The target is an ATP-binding protein from Succinimonas.

Target sequence: MITIQIPASMEQILVLRKNISEALPEQYRELTFKAELITEELLTNICKYAKNDTTLKVSFACGMSFIDRHPAFLIELADTGNEHNPFIHLKTSGIEGSIEERSIGGVGLHLVEEMASHFVYSWVDSKNKIQIFLNVE

Starting binder, a nanobody numbered sequentially along its chain: DVQLVESGGGLVQPGGSLRLSCAASESVSDFDYRAWYRQGPGEQRELVAVIQYDGTTWYADSVKGRFTISRDNAKNMVYLLMSNLRPEDTAVYYCNRGSDSPWGQGTQVTVSS

Predicted complex (target, then binder):
């Protein structure tokens, strides 16, 4: 898997789509559309939280991998911005108050939550890292 | 700080058409995708249609060929044209553009004879 560095700007989506197309095997070409939508959501989220910080760096990688012994296409984005987990859900007591499943940011990453087979957020080496797995079978 | 307001819902007979609108309070050209979701009675919210930065669209299988998503960047508007409506399309429809906005009020679509 080859990692590329890009600035936090939406014009980079064309570069990321090219990388996806080149990394996704021909037999799994039907996943291109889903991979591109998810990648667009991830990049949009980073660009929003970058708030025009031109020093913020983004790294991208994609390629075939495995999750739980199933072959999967992996999409990975990492950024040097402030720590922010878009998958955090506010847990509430079901006994006394209203139950709320949404994150404090209101929504999370909707396309990821709807379309990904598995997703992981981590804060490592002072970077936000999101890994998305799309099962190919 | 960007708010999205849904409108255009209503009561329609099976086979009818409606156009939903999603107005933004500020320019949203900095965000590459816009999406419509729907939530029927007692159901989870589901993704219906997406329009990407370059105009590329995606549709859930249940609405392919019947729904068309479009956008007018000059007016900060996203639309969902719904044709050949069925009773199972009855839902509250929401538009969204990413992780930082709470869900709006939505617009009710009711398909009933």

All structures and binding outcomes here are predictions, with no affinity measurements behind them.

## Mutant 1: Y53→F, N96→S

In the binder, Y53 of CDR2 rests against target I13, and N96 of CDR3 grazes target H110. With Y53→F and N96→S in place, the binder is predicted to roughly match the starting sequence, which remains the parent. F53 extends its contact to target L14 and R17, while S96 stays peripheral. Binder S99 loses its hydrogen bond to target N45, perhaps offsetting the added packing.

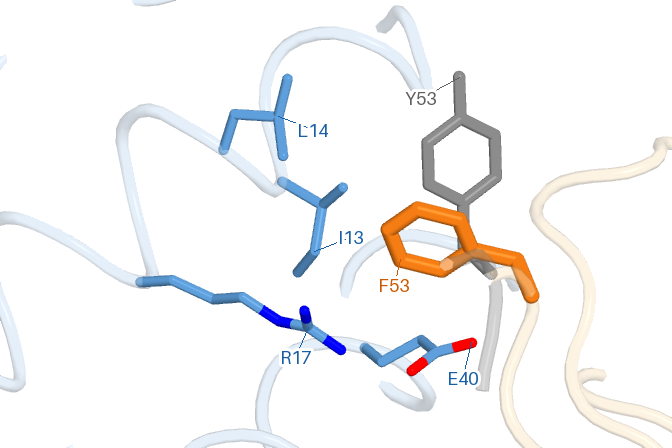
Y53→F beside target I13, L14, R17 and E40, with the old side chain gray, the new one orange and target residues blue. In every panel, a dashed line is a polar contact in that particular model; a bond that most other predictions lack is treated as absent in the text.

## Mutant 2: D32→F, Q52→L

Binder D32, in CDR1, skims target M10, E40 and T44, while Q52, in CDR2, contacts target L37 and hydrogen-bonds to E40. Two mutations are made, D32→F and Q52→L. The predicted outcome is better binding, and both are carried forward. F32 settles against target M10 and T44, and L52 against target F33. Covering nonpolar surface and removing an acid near target E40 may together outweigh the lost hydrogen bonds.

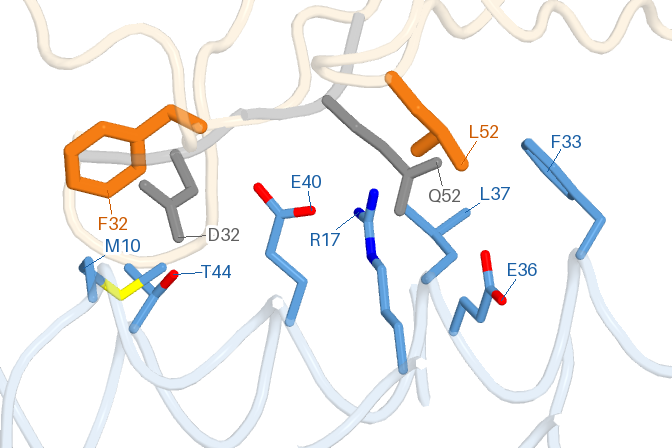
Q52→L and D32→F among target M10, F33, L37, E40 and T44.

## Mutant 3: T56→L, G98→A

Binder T56, in CDR2, lies against target F33, and G98, in CDR3, brushes target E41. Per the model, T56→L with G98→A probably enhances recognition, and this mutant becomes the parent sequence. L56 reaches target T32 as well as F33, and binder L52 now also meets target L37. A98 makes no lasting contact, so broader hydrophobic packing by CDR2 is a plausible explanation, though neither mutation is tested alone.

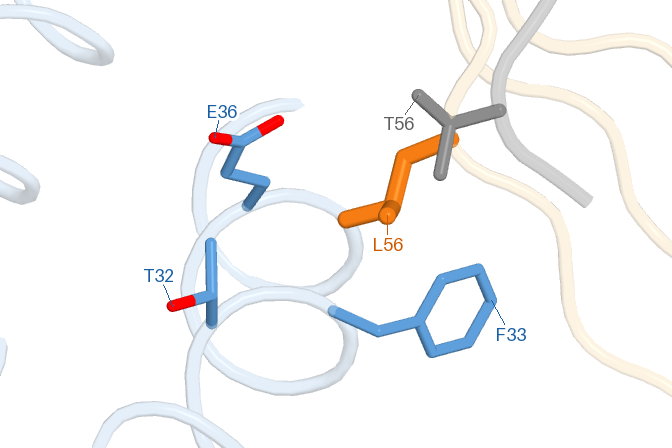
T56→L next to target T32, F33 and E36.

## Mutant 4: L52→Y, Y53→W

Binder L52 sits against target F33, E36 and L37, and its neighbor Y53 touches target L14. In the prediction, L52→Y with Y53→W appears to impair binding severely, and the parent sequence is kept. No reliable binding geometry emerges, leaving no new contacts to read. Enlarging two adjacent side chains may overcrowd CDR2 against the target helices.

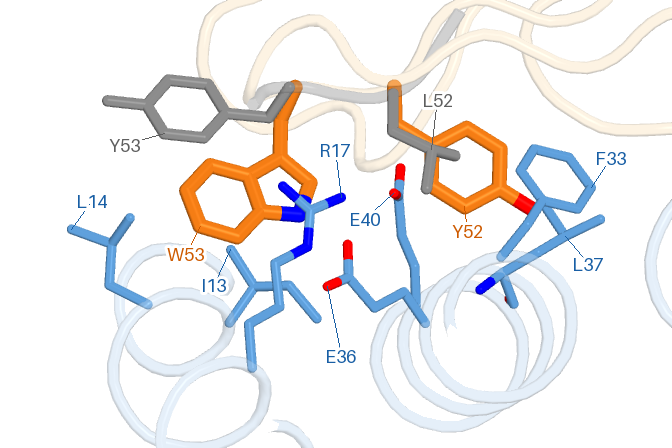
L52→Y and Y53→W overlaid on the parent pose, near target L14, R17, F33, E36 and L37.

## Mutant 5: F32→E, Y33→F, L56→F

Binder F32 contacts target M10, and L56 contacts target T32 and F33. Binder Y33, in CDR1, lies along target L37, E40 and E41, hydrogen-bonding to E40 through its backbone and also to E41. With F32→E, Y33→F and L56→F in place, the binder is predicted to fall far below the parent sequence, which stands. The model cannot place it with confidence. An acid near target E40 and the loss of the tyrosine hydroxyl are both possible causes, as is the bulk of F56.

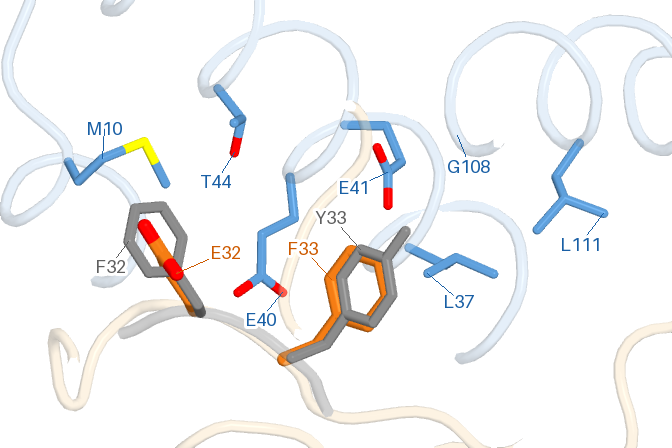
Y33→F and F32→E with target M10, L37, E40, E41 and T44.

## Mutant 6: F31→G, Y33→W, D54→E

Binder F31, in CDR1, covers target E11, I13 and L14, Y33 engages target L37, E40 and E41, and D54, in CDR2, sits near the like-charged target E36. The mutations are F31→G, Y33→W and D54→E. The predicted outcome is a decline, so none is retained. In a shifted pose, W33 preserves the hydrogen bonds and E54 reaches target L14 and R17, but G31 only grazes target E40. Losing the phenylalanine's hydrophobic cover may cost more than the new contacts return.

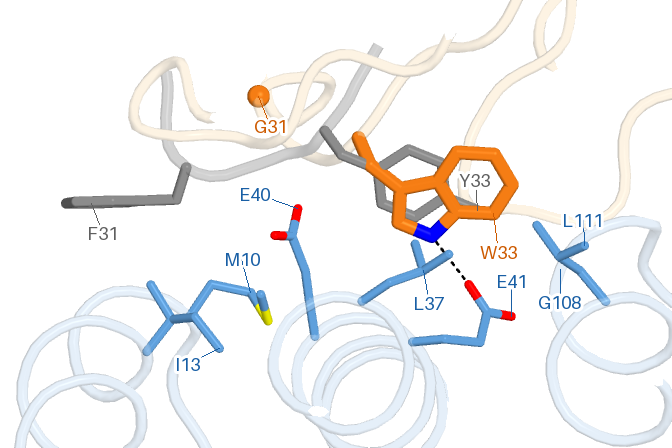
Y33→W and F31→G among target M10, I13, L37, E40, E41 and L111.

## Mutant 7: F31→Q, L52→F, S99→I

Binder F31 lies over target E11, I13 and L14, and L52 over target F33, E36 and L37. Binder S99, in CDR3, hydrogen-bonds to target E41 and touches G108. Per the model, combining F31→Q, L52→F and S99→I probably weakens recognition greatly, and the parent sequence is unchanged. No dependable complex is obtained. Any of the three could be responsible, since they make a hydrophobic contact polar, enlarge a packed side chain and remove a bonding hydroxyl.

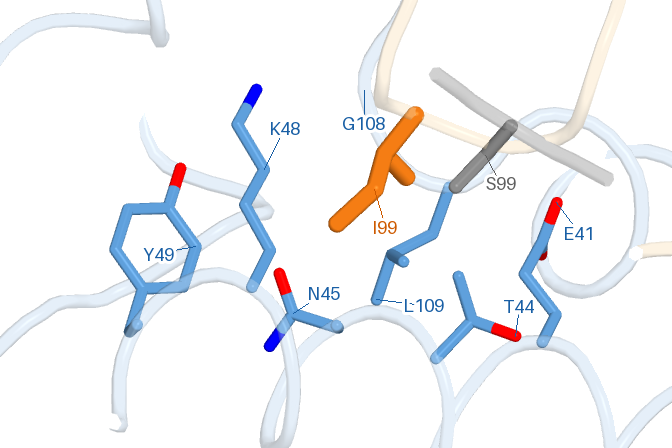
S99→I near target E41, T44, N45 and G108.

## Mutant 8: Y33→H, L56→I

Binder Y33 spans target L37, E40 and E41, and L56 touches target T32 and F33. In the prediction, Y33→H with L56→I appears to impair binding, and both are discarded. H33 retains the tyrosine's contacts and adds a hydrogen bond to target E40, whereas I56 loses target T32. That small loss, or histidine's smaller ring, could matter, but the contacts do not clearly explain the decline.

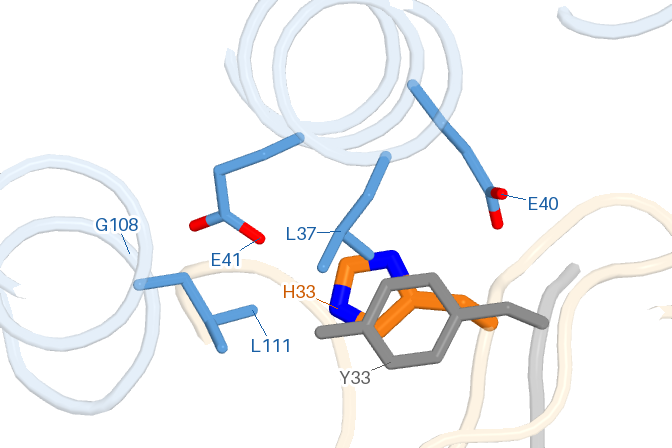
Y33→H alongside target L37, E40, E41 and L111.

## Mutant 9: Y53→S, A98→N

Binder Y53 leans on target L14, while A98 has no persistent partner. With Y53→S and A98→N in place, the binder is predicted to outbind the parent sequence, which it replaces. S53 hydrogen-bonds to target R17, and N98 lightly touches target E41. A small polar residue may suit the arginine better than a ring does, although the asparagine could share in the gain.

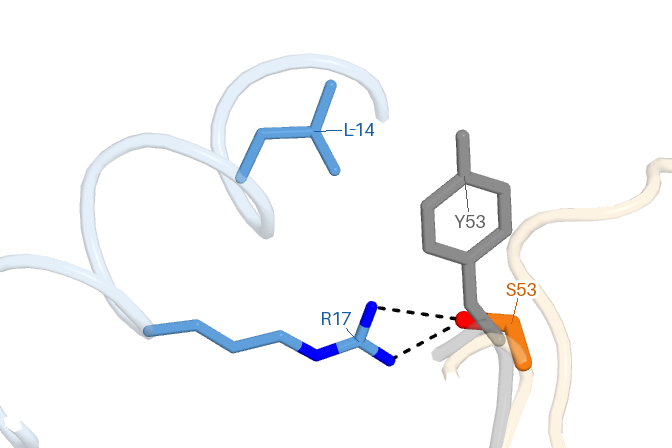
Y53→S beside target L14 and R17.

## Mutant 10: F32→G, D54→S, L56→R

Binder F32 now only skims target E40 and T44. Binder D54 touches target R17 but lies close to E36, and L56 contacts target T32 and F33. The mutations are F32→G, D54→S and L56→R. The predicted outcome is an improvement, and all three enter the parent sequence.

S54 keeps the contact with target R17 and hydrogen-bonds to E36, while R56 forms a salt bridge with the same glutamate. Turning repulsion at target E36 into attraction is a likely contribution. G32 remains marginal, but its small size may let the loops settle closer, as binder S29 gains target M10 and binder L52 and S53 gain target E40.

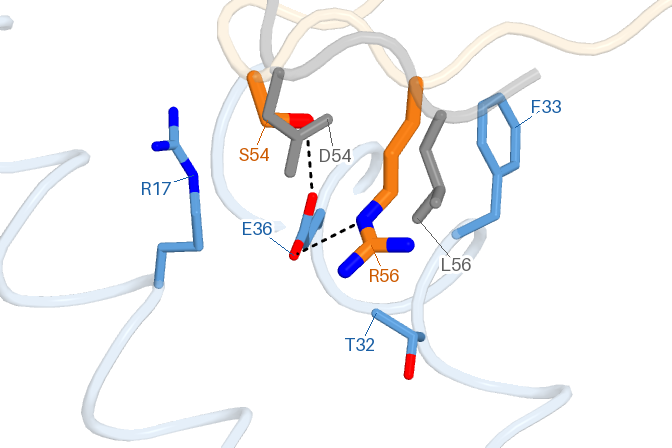
L56→R and D54→S with target R17, T32, F33 and E36.

## Mutant 11: N98→D, P102→T

Binder N98 now hydrogen-bonds to the backbone and side chain of target E41 and touches T44. Binder P102, also in CDR3, brushes target G105. Per the model, N98→D with P102→T probably impairs recognition severely, so the parent sequence stays. D98 holds only target T44, T102 makes no stable contact, and packing at target M10 and E40 is reduced. Aspartate lacks the amide's hydrogen-bond donor and probably repels target E41, though removing the proline may also loosen the loop.

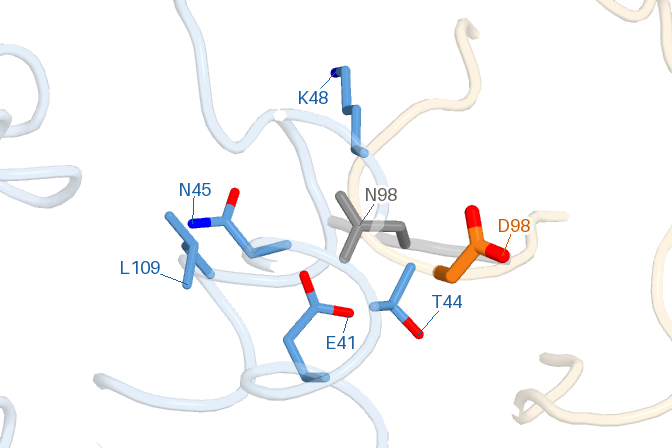
N98→D near target E41, T44, N45 and K48.

## Mutant 12: S29→A, S99→D

Binder S29, in CDR1, touches target M10, and S99 hydrogen-bonds to target E41 and the backbone of G108 and H110. In the prediction, S29→A with S99→D appears to weaken binding greatly, and neither is adopted. The pose moves, both new residues disengage, and binder N98 loses its bond to the backbone of target E41. A carboxylate is probably a poor substitute for a hydroxyl beside this glutamate.

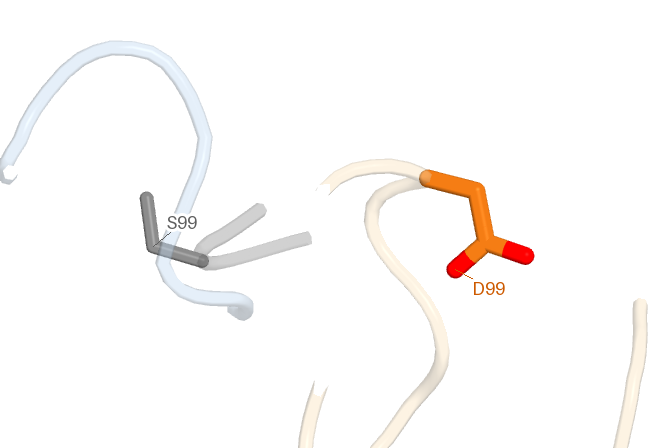
S99→D with the parent binder overlaid on the mutant's pose, where no target residue is near enough to draw.

## Mutant 13: L52→V, N98→K

Binder L52 contacts target F33, E36, L37 and E40, while N98 bonds to target E41 and touches T44. With L52→V and N98→K in place, the binder is predicted to underperform the parent sequence by a wide margin, and the mutant is set aside. Its placement on the target is uncertain. Valine may be too short to span leucine's site, and lysine, despite its complementary charge, may be too long to reproduce asparagine's bonds.

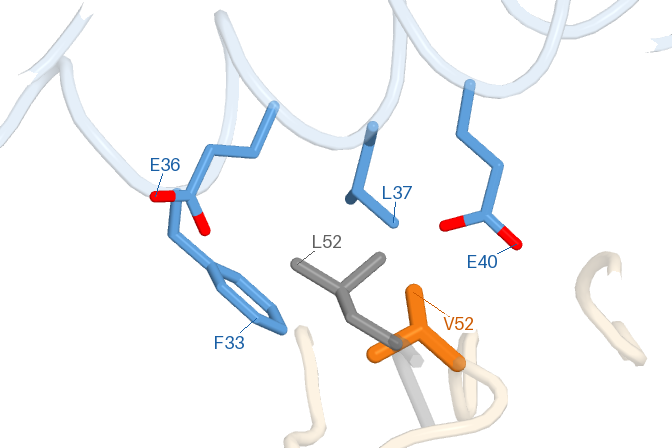
L52→V facing target F33, E36, L37 and E40.

## Mutant 14: G32→N, R34→M, D100→N

In CDR1, binder G32 skims target M10, E40 and T44, and R34 has no regular partner. Binder D100, in CDR3, hydrogen-bonds to target N45 and Y49 and, through its backbone, to K48 and G108. The mutations are G32→N, R34→M and D100→N. The predicted outcome is a steep decline, leaving the parent sequence in place.

The binder repositions, and N32 bonds to target T44, but binder F31 loses target M10 and E11. M34 makes no steady contact, and N100 merely grazes target V107 and G108. The collapse of the D100 network suggests that its carboxylate matters, although the CDR1 mutations could also drive the shift.

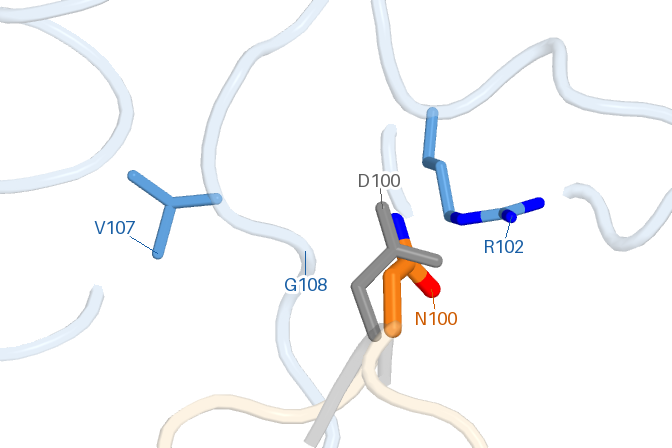
D100→N with the parent binder overlaid on the mutant's pose, near target R102, V107 and G108.

## Mutant 15: S54→R, S99→R

Binder S54 touches target R17 and bonds to E36, while S99 links target E41 to the backbone of G108 and H110. Per the model, S54→R with S99→R probably damages recognition severely, and the parent sequence is retained. No trustworthy pose results. R54 may repel target R17, and R99 may not fit the space that serine occupies.

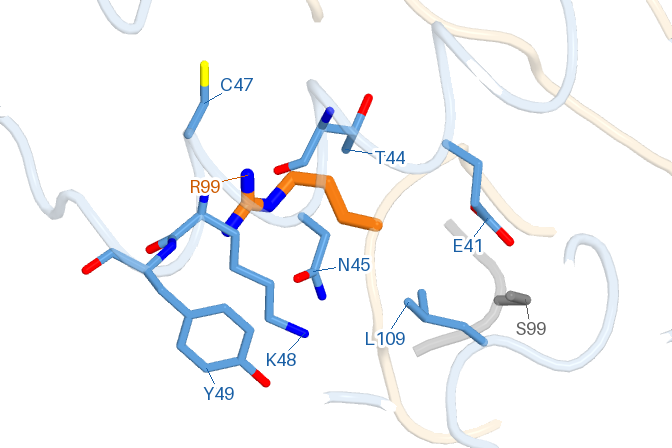
S99→R overlaid on the parent pose, near target E41, T44, N45, K48 and Y49.

## The final design and the target's preferences

Mutant 10 is the best design overall, with a confidently modelled interface and much better predicted binding than the start. It differs from the starting binder by D32→G, Q52→L, Y53→S, D54→S, T56→R and G98→N.

Final sequence: DVQLVESGGGLVQPGGSLRLSCAASESVSDFGYRAWYRQGPGEQRELVAVILSSGRTWYADSVKGRFTISRDNAKNMVYLLMSNLRPEDTAVYYCNRNSDSPWGQGTQVTVSS

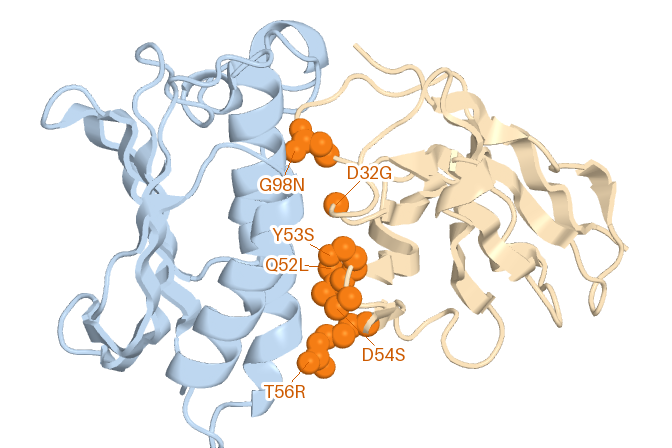
The final complex, with the target pale blue, the binder pale orange and side chains that differ from the start as orange spheres.

Because mutations always come in groups, the preferences at single positions remain inferences. The predictions favor hydrophobic cover in two places: binder F31 over target M10, I13 and L14, and binder L52, supported by V50 and W58, around target F33 and L37. They also favor hydrogen-bond donors along the target's acidic helix. Binder S54 and R56 serve target E36, S53 bridges target R17 and E40, and Y33, N98 and S99 converge on target E41. Binder D100 secures the polar region around target N45, K48 and Y49, while glycine suffices at binder position 32.

The predictions disfavor acids at binder positions 98 and 99, loss of the ring at 31, and the tested replacements for Y33, L52 and D100. Positive charge alone appears insufficient, since mutants with long basic residues at 54, 98 or 99 fare poorly. At those positions, the predictions favor small, neutral side chains that can hydrogen-bond to the target's glutamates.